Engineer: The target, a cupin domain protein from an unclassified Synechococcus, has this sequence: MHFTNLRDLEEIGVSHNHNIRKKVFIEPNTLQNLIYFSRAVFPPGETAKTHNHSDMAEVFYVSSGCAQVTVNGKDFICREGSCITIEPHENHQLTNTGDQDLILLYLGIQA

The starting design is a 69-residue minibinder: SQEEQEEEDREQLEFYGAYARLLREFLNALEAAYAAGGKPSGIQQKILEAAKNILRYIENAYEEQARKQ

Predicted starting complex, target first:
């Protein structure tokens, strides 16, 4: 079993938006079929721009705050406690439309 | 130092406990969402299994850390 201390987890900017901070709790090849388990913090107004994955499904859980999630052009408002499942090839975008930090837990699994 | 190590150990235990609680909420939300759609699809089943494995992983880390306290 491998798990890193909280303060040893590097807060890094996510690709294409360095204002969104993430900590990777479980890295690839640690648990069967799990690509990662991470936490991200979106300051108000920040967006993880539209993208998709060809061989991964992702699930986002809103642990605090509120997110606007767009999947294939369709918008969903996800409040605290919401789960959003993104299947392979689905275009998706996440935006913190609120005035507080949006905190997500998210995982990627190999499809 | 010993004081830094003891604080690090306490922070790590609090981390595991907090995230185990969040993961249980997350898993419950997933199960409810997928049950509402009827029988979970193949990918939804993989997601549920992954979430359960993550929870078990973090619960075991909590138990190991608690023994060090």
């Amino acid at each position: 079993m491998h798990f890193t201390n909280l303060r040893d987890l590097e807060e890094i900017g996510v690709s294409h938006n360095h204002n969104i901070r993430k900590k990777v709790f479980i890295e690839p090849n640690t648990l069967q079929n799990l690509i990662y388990f991470s936490r991200a913090v979106f300051p108000p107004g920040e967006t993880a721009k539209t993208h998709n994955h060809s061989d991964m499904a992702e699930v986002f859980y809103v642990s605090s705050g509120c997110a606007q999630v767009t999947v294939n052009g369709k918008d969903f408002i996800c409040r605290e406690g919401s789960c959003i499942t993104i299947e392979p090839h689905e275009n998706h975008q996440l935006t913190n439309t609120g005035d507080q930090d949006l905190i997500l837990l998210y995982l990627g699994i190999q499809a | 130092s010993q004081e830094e190590q003891e604080e690090e150990d306490r922070e790590q235990l609090e981390f595991y406990g907090a995230y185990a609680r969040l993961l249980r909420e997350f898993l419950n939300a997933l199960e409810a969402a997928y049950a509402a759609g009827g029988k979970p699809s193949g990918i939804q089943q993989k997601i549920l299994e992954a979430a359960k494995n993550i929870l078990r992983y973090i619960e075991n880390a909590y138990e190991e850390q608690a023994r060090k306290q």

Where do they meet?

Analyst: Two binder helices lie across a largely hydrophobic face of the target's strands, including F25, F37, V59, Y61, L107 and I109. Near the target's N terminus, F3 and L6 offer more nonpolar surface, and R7 pairs with binder E8 and E11. All structures and binding effects here are predictions, with no binder made or tested.

Engineer: Each round is compared with the incumbent, the best design so far. What does L22V, in the first helix, do?

Analyst: It ranks about level with the start, which stays the incumbent. Leucine only grazes target Y61, S63 and L105, while valine rests against Y61 and L105. Elsewhere, binder I43 loses contact with target E87 and A111, possibly offsetting that gain.

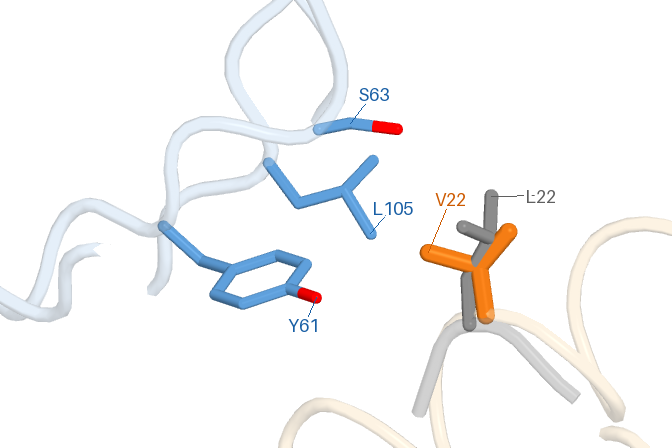
L22V beside target Y61, S63 and L105, with the old side chain gray, the new one orange and target residues blue. Each close-up shows one of several predicted models, with close polar atoms joined by dashes; the discussion ignores those that don't recur across predictions.

Engineer: What about E25K/I43L, one replacement in each helix?

Analyst: The pair outperforms the start in silico and becomes the incumbent. Position 25 skims target Y61 with either charge. L43 keeps isoleucine's contacts with target A57 and E87 but gives up I109 and A111, while binder L22 settles against target S63. These contacts don't clearly explain the gain, and neither replacement can be credited alone.

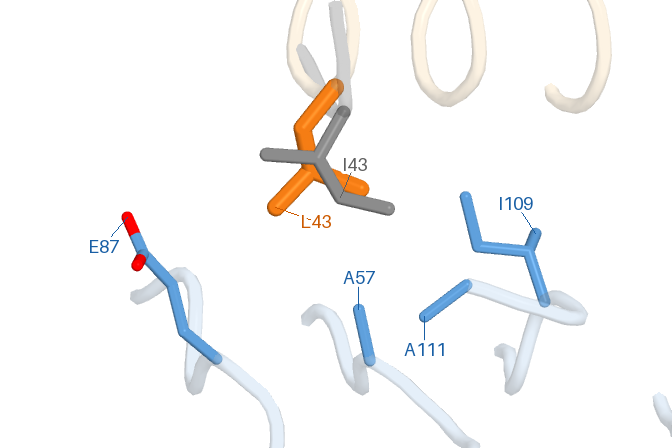
I43L with target A57, E87, I109 and A111.

Engineer: How does K46R/A61K, in the second helix, fare?

Analyst: Predicted binding is about the same, so the incumbent stays. Arginine at 46 keeps the hydrogen bond to the target's Q110 backbone but loses the packing against I109. Lysine at 61 lies against target M1, which alanine hardly reaches.

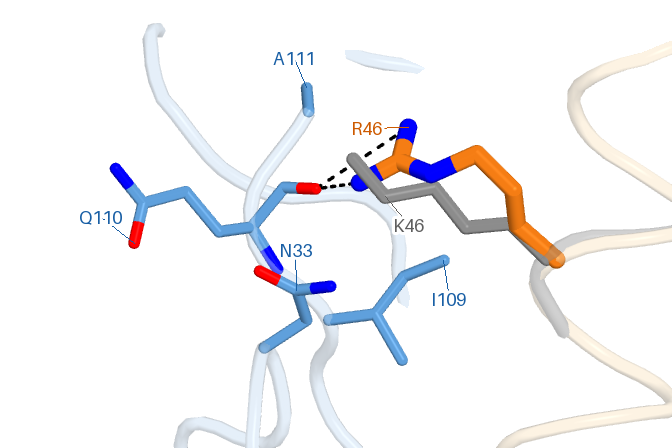
K46R with target N33, I109, Q110 and A111.

Engineer: And I47F/A50L, on the same helix?

Analyst: It ranks far worse and is dropped. In the incumbent, I47 sits against target V59 and I109, and A50 just brushes I109. The variant has no reliable placement, so its contacts are unknown. Two larger side chains a turn apart may crowd the interface.

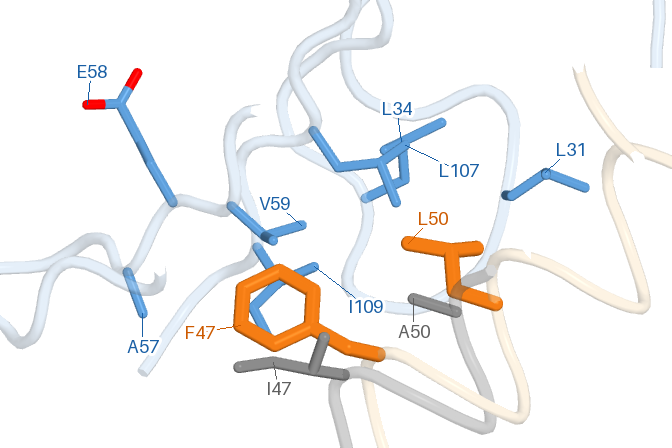
I47F/A50L with target residues including L34, V59, L107 and I109.

Engineer: What happens with A29V/A50F?

Analyst: This scores far below the incumbent, so both alanines stay. A29, in the first helix, rests on target Y61, and A50 lies near target I109. The model cannot place the variant confidently. Limited room is a plausible cause, though either replacement could be responsible.

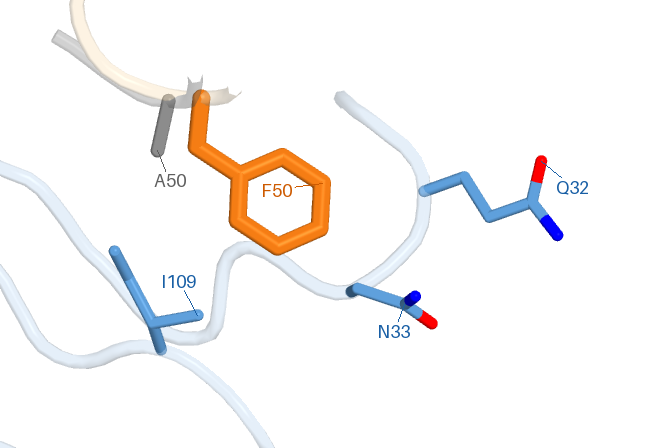
A50F with target Q32, N33 and I109.

Engineer: What does Y19L do in the first helix?

Analyst: It is predicted to bind more tightly and is carried forward. Tyrosine lies against target F25 and R39, hydrogen bonding to the latter, whereas leucine contacts F25 and F37. A compact nonpolar side chain seems to suit those aromatic rings, enough to outweigh losing both that hydrogen bond and the salt bridge from binder E11 to target R7.

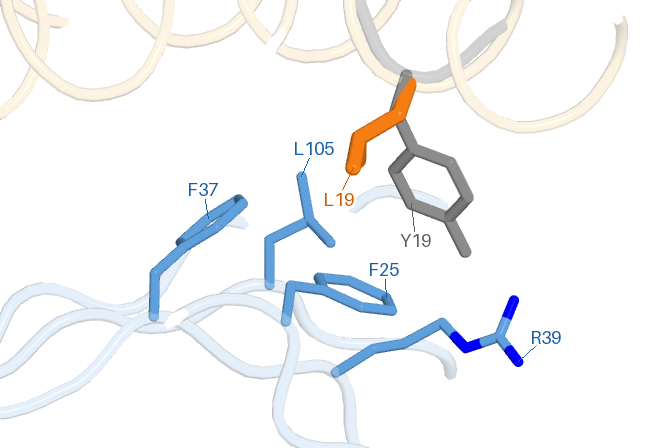
Y19L with target F25, F37, R39 and L105.

Engineer: How about A29Q/L43K?

Analyst: It underperforms badly in silico and is set aside. A29 lightly touches target Y61, G81 and C83, and L43 meets target A57 and E87. Longer, polar side chains might disturb either patch, but the variant's position is too uncertain to tell. Putting lysine near an acidic residue evidently guarantees no benefit.

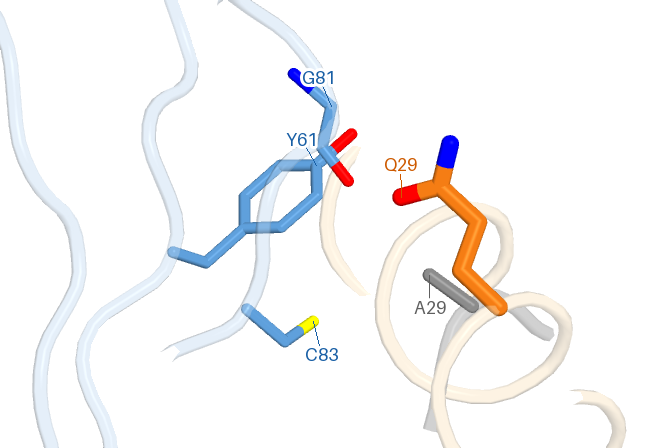
A29Q, with the variant overlaid on the earlier design's pose, beside target Y61, G81 and C83.

Engineer: And Y16L, in the first helix?

Analyst: That scores above the incumbent and takes its place. Tyrosine has no consistent target contact, and leucine only grazes target F3. However, binder E11 regains its salt bridge and packing with target R7, and binder Y57 gains contact with F3. The benefit may be indirect, through better seating of the helices.

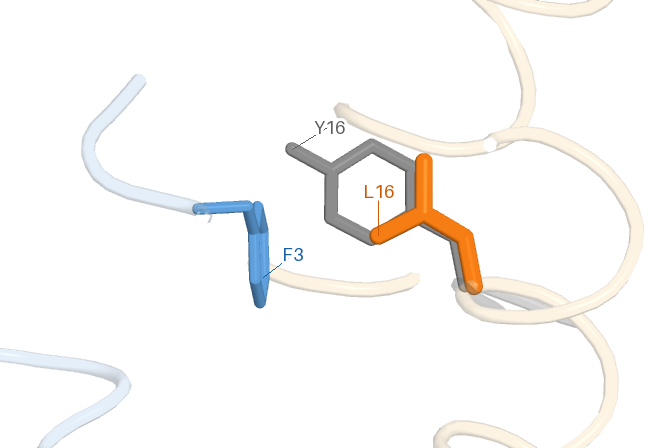
Y16L with target F3.

Engineer: What comes of K25V/I58E?

Analyst: The pair is predicted to bind far more weakly and is not kept. K25 scarcely meets target Y61, while I58, in the second helix, leans on target F3. No dependable arrangement emerges for the variant. A charge against that aromatic ring is a likely liability, although this round doesn't isolate it.

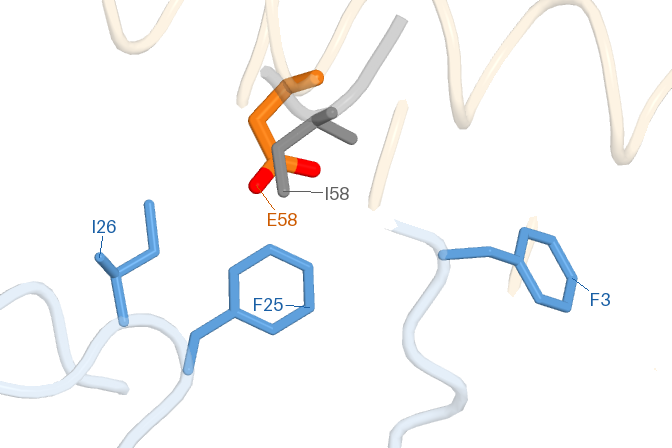
I58E with target F3, F25 and I26.

Engineer: Where does F15V/L43F rank?

Analyst: Far worse, leaving the incumbent in place. In the first helix, valine at 15 keeps target L6 but loses phenylalanine's contact with F25. Phenylalanine at 43 keeps target A57 but loses E87. Either loss could matter, and new contacts from binder K46 to target N33 and I109 apparently don't compensate.

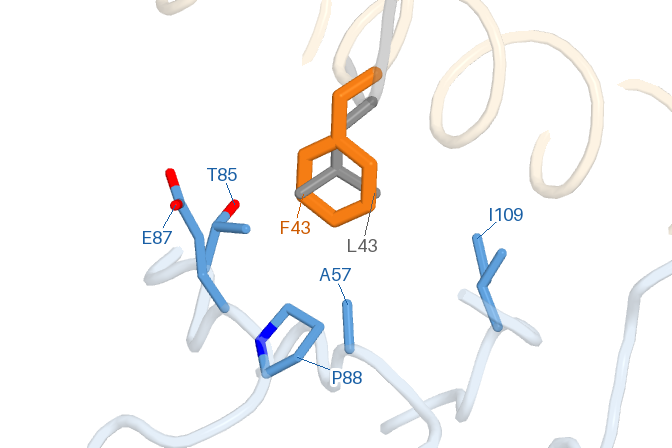
L43F with target A57, T85, E87, P88 and I109.

Engineer: What about L22F?

Analyst: It scores far below the incumbent, so leucine stays. Leucine now contacts target Y61, S63 and L105, while phenylalanine keeps only L105, and binder F26 loses its own contact with that residue. Since valine is tolerated here, the rigid ring may be interfering with its neighbour's fit.

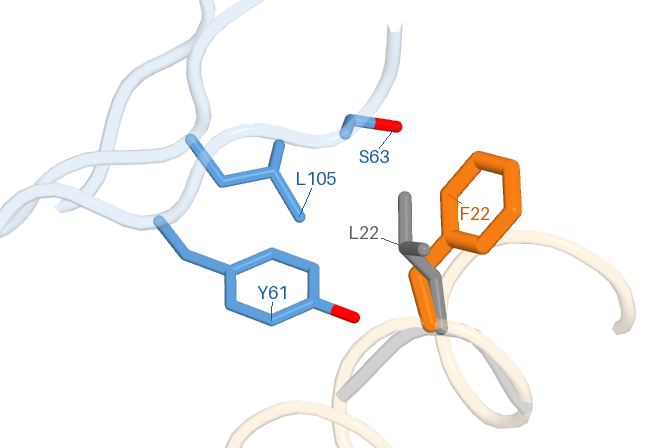
L22F with target Y61, S63 and L105.

Engineer: How does K46R/Y57F compare?

Analyst: It roughly ties in silico and is not adopted. R46 adds contacts with target I109 and A111 while keeping the Q110 backbone hydrogen bond. Further along the second helix, F57 retains tyrosine's contacts with target F3, I26, T30 and L31 and adds M1, suggesting that the hydroxyl is dispensable.

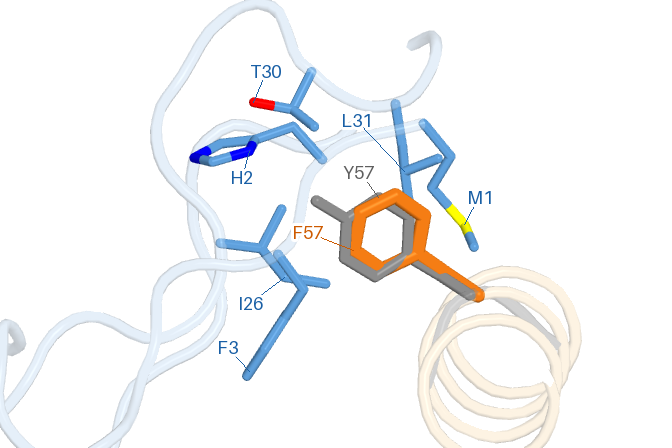
Y57F with target M1, H2, F3, I26, T30 and L31.

Engineer: And N53L, in the second helix?

Analyst: The ranking hardly moves, and the incumbent holds. Asparagine brushes target L31, and leucine brushes L31 and Q32, while binder K46 picks up target N33. Position 53 seems too peripheral for added hydrophobicity to pay.

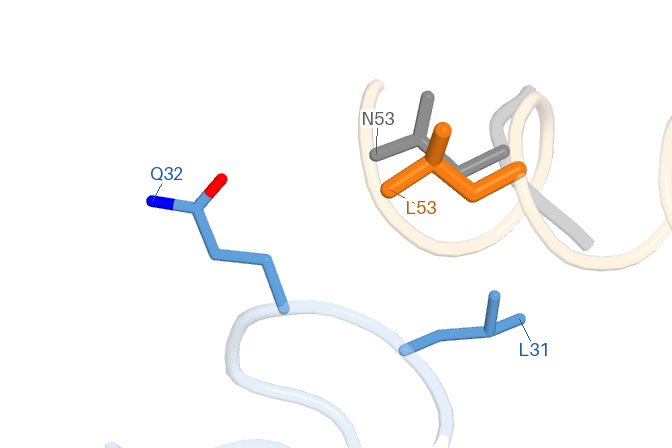
N53L with target L31 and Q32.

Engineer: What does Q12Y/F15Y do to the first helix's showing?

Analyst: The variant is predicted to bind more weakly and is dropped. Q12 has no stable contact, whereas Y12 hydrogen bonds to the target's L6 backbone and lies against R7. But Y15 keeps only target L6, losing F25, and binder E11 stops packing against R7. A hydroxyl may suit that nonpolar patch poorly, though Y12 could also be responsible.

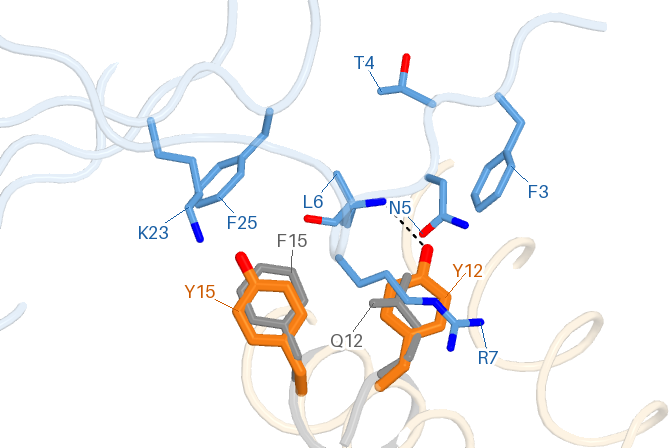
Q12Y/F15Y with target residues including F3, L6, R7 and F25.

Engineer: And E11A/Q12Y?

Analyst: It ranks worse, so neither replacement is kept. Alanine removes E11's salt bridge and packing with target R7. Y12 contacts target L6 and R7, and binder D9 pairs with R7, but binder K46 loses its hydrogen bond to target Q110. Both Q12Y variants underperform, which casts suspicion on that replacement without isolating it.

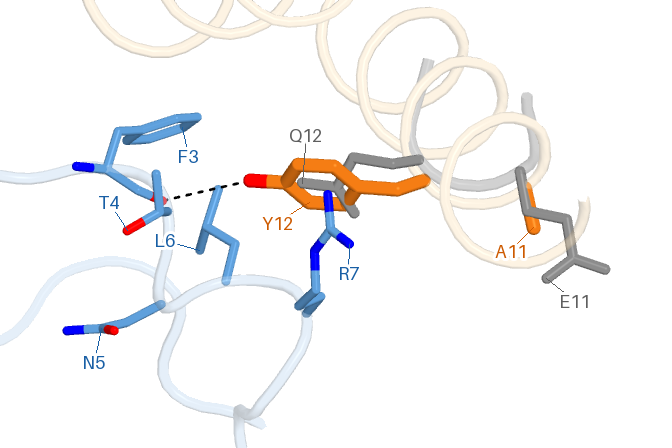
E11A/Q12Y with target F3, T4, N5, L6 and R7.

Engineer: How does E11D/K25M turn out?

Analyst: It scores about even with the incumbent, which stays. The shorter aspartate loses target R7, methionine grazes target Y61 as lysine does, and binder K46 loses its bond to target Q110. Neither that hydrogen bond nor E11's salt bridge appears essential.

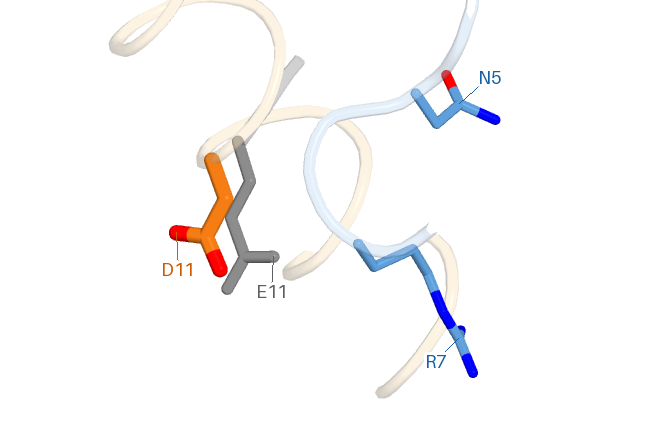
E11D with target N5 and R7.

Engineer: What about L22R/L23A, neighbours in the first helix?

Analyst: Together they outperform the incumbent in silico and are carried forward. The local contacts don't explain it. L22 rests against target Y61, S63 and L105, whereas arginine only skims the latter two, and alanine at 23 retains little of leucine's contact with target F37. Elsewhere, binder Q12 gains hydrogen bonds to the target's T4 and L6 backbone, binder E8 takes over E11's packing against target R7, and binder K46 releases target Q110. The binder may be settling differently.

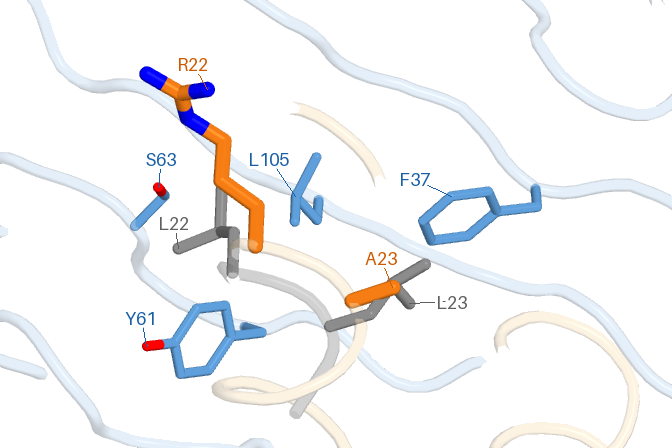
L22R/L23A with target F37, Y61, S63 and L105.

Engineer: What is the effect of P40I/N53R?

Analyst: Predicted binding is essentially unchanged, so the incumbent remains. Position 40, in the binder's loop, makes no lasting target contact with either residue. R53 trades asparagine's light touch on target L31 for packing against Q32, without evident benefit.

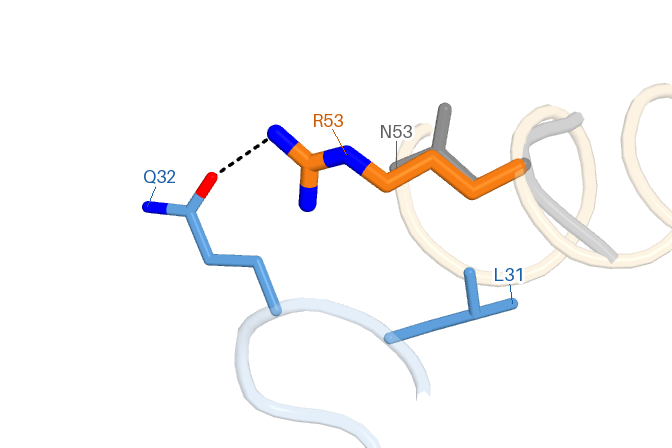
N53R with target L31 and Q32.

Engineer: And L30F, in the first helix?

Analyst: It is predicted to bind far more weakly, and leucine stays. Both side chains contact target C83, but binder Y34 loses its hydrogen bond to target T85, binder L19 leaves target F37, and binder E8 loses its salt bridge to target R7. New contacts form with target S63, I109 and Q110. Such widespread changes suggest that the larger ring shifts the whole binder.

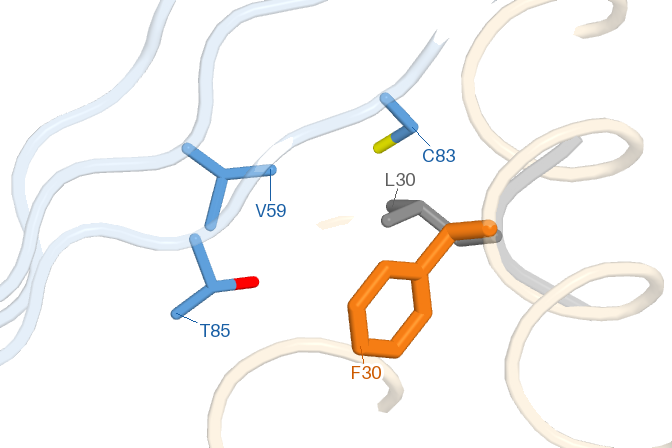
L30F with target V59, C83 and T85.

Engineer: Which design ranks best overall?

Analyst: The one carrying Y16L/Y19L/L22R/L23A/E25K/I43L, which ranks far better than the start and has a confidently predicted interface: SQEEQEEEDREQLEFLGALARRARKFLNALEAAYAAGGKPSGLQQKILEAAKNILRYIENAYEEQARKQ

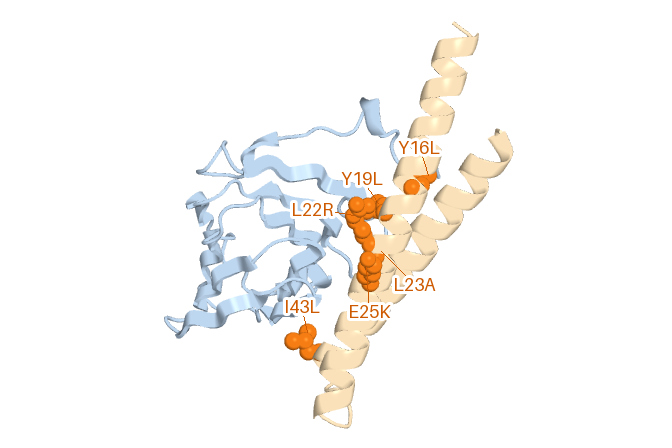
The final complex, with the target pale blue, the binder pale orange and side chains that differ from the start as orange spheres.

Engineer: What does this target want from a binder?

Analyst: The predictions favor a closely fitted hydrophobic face. Binder F15 and L19 cover target F3 and F25, with leucine preferred over tyrosine at both 19 and 16. Binder F26, I47 and I54 cover the strands around target F37, V59 and L107, although 26 and 54 are never varied. Leucine suits 30 and appears to suit 43, while an aromatic ring at 57 and isoleucine at 58 meet target F3.

Polar contacts line the edges: binder E8 and E11 with target R7, binder Q12 with the target backbone, and binder Y34 with target T85. Positions 25, 40, 46 and 53 tolerate some change, and R22 with A23 is favored as a pair.

The clearest thing to avoid is phenylalanine at 22 or 30. With less certainty, because the replacements come in pairs, the predictions also disfavor more bulk at 29, 47 or 50, lysine or phenylalanine at 43, glutamate at 58, tyrosine at 12, and valine or tyrosine at 15.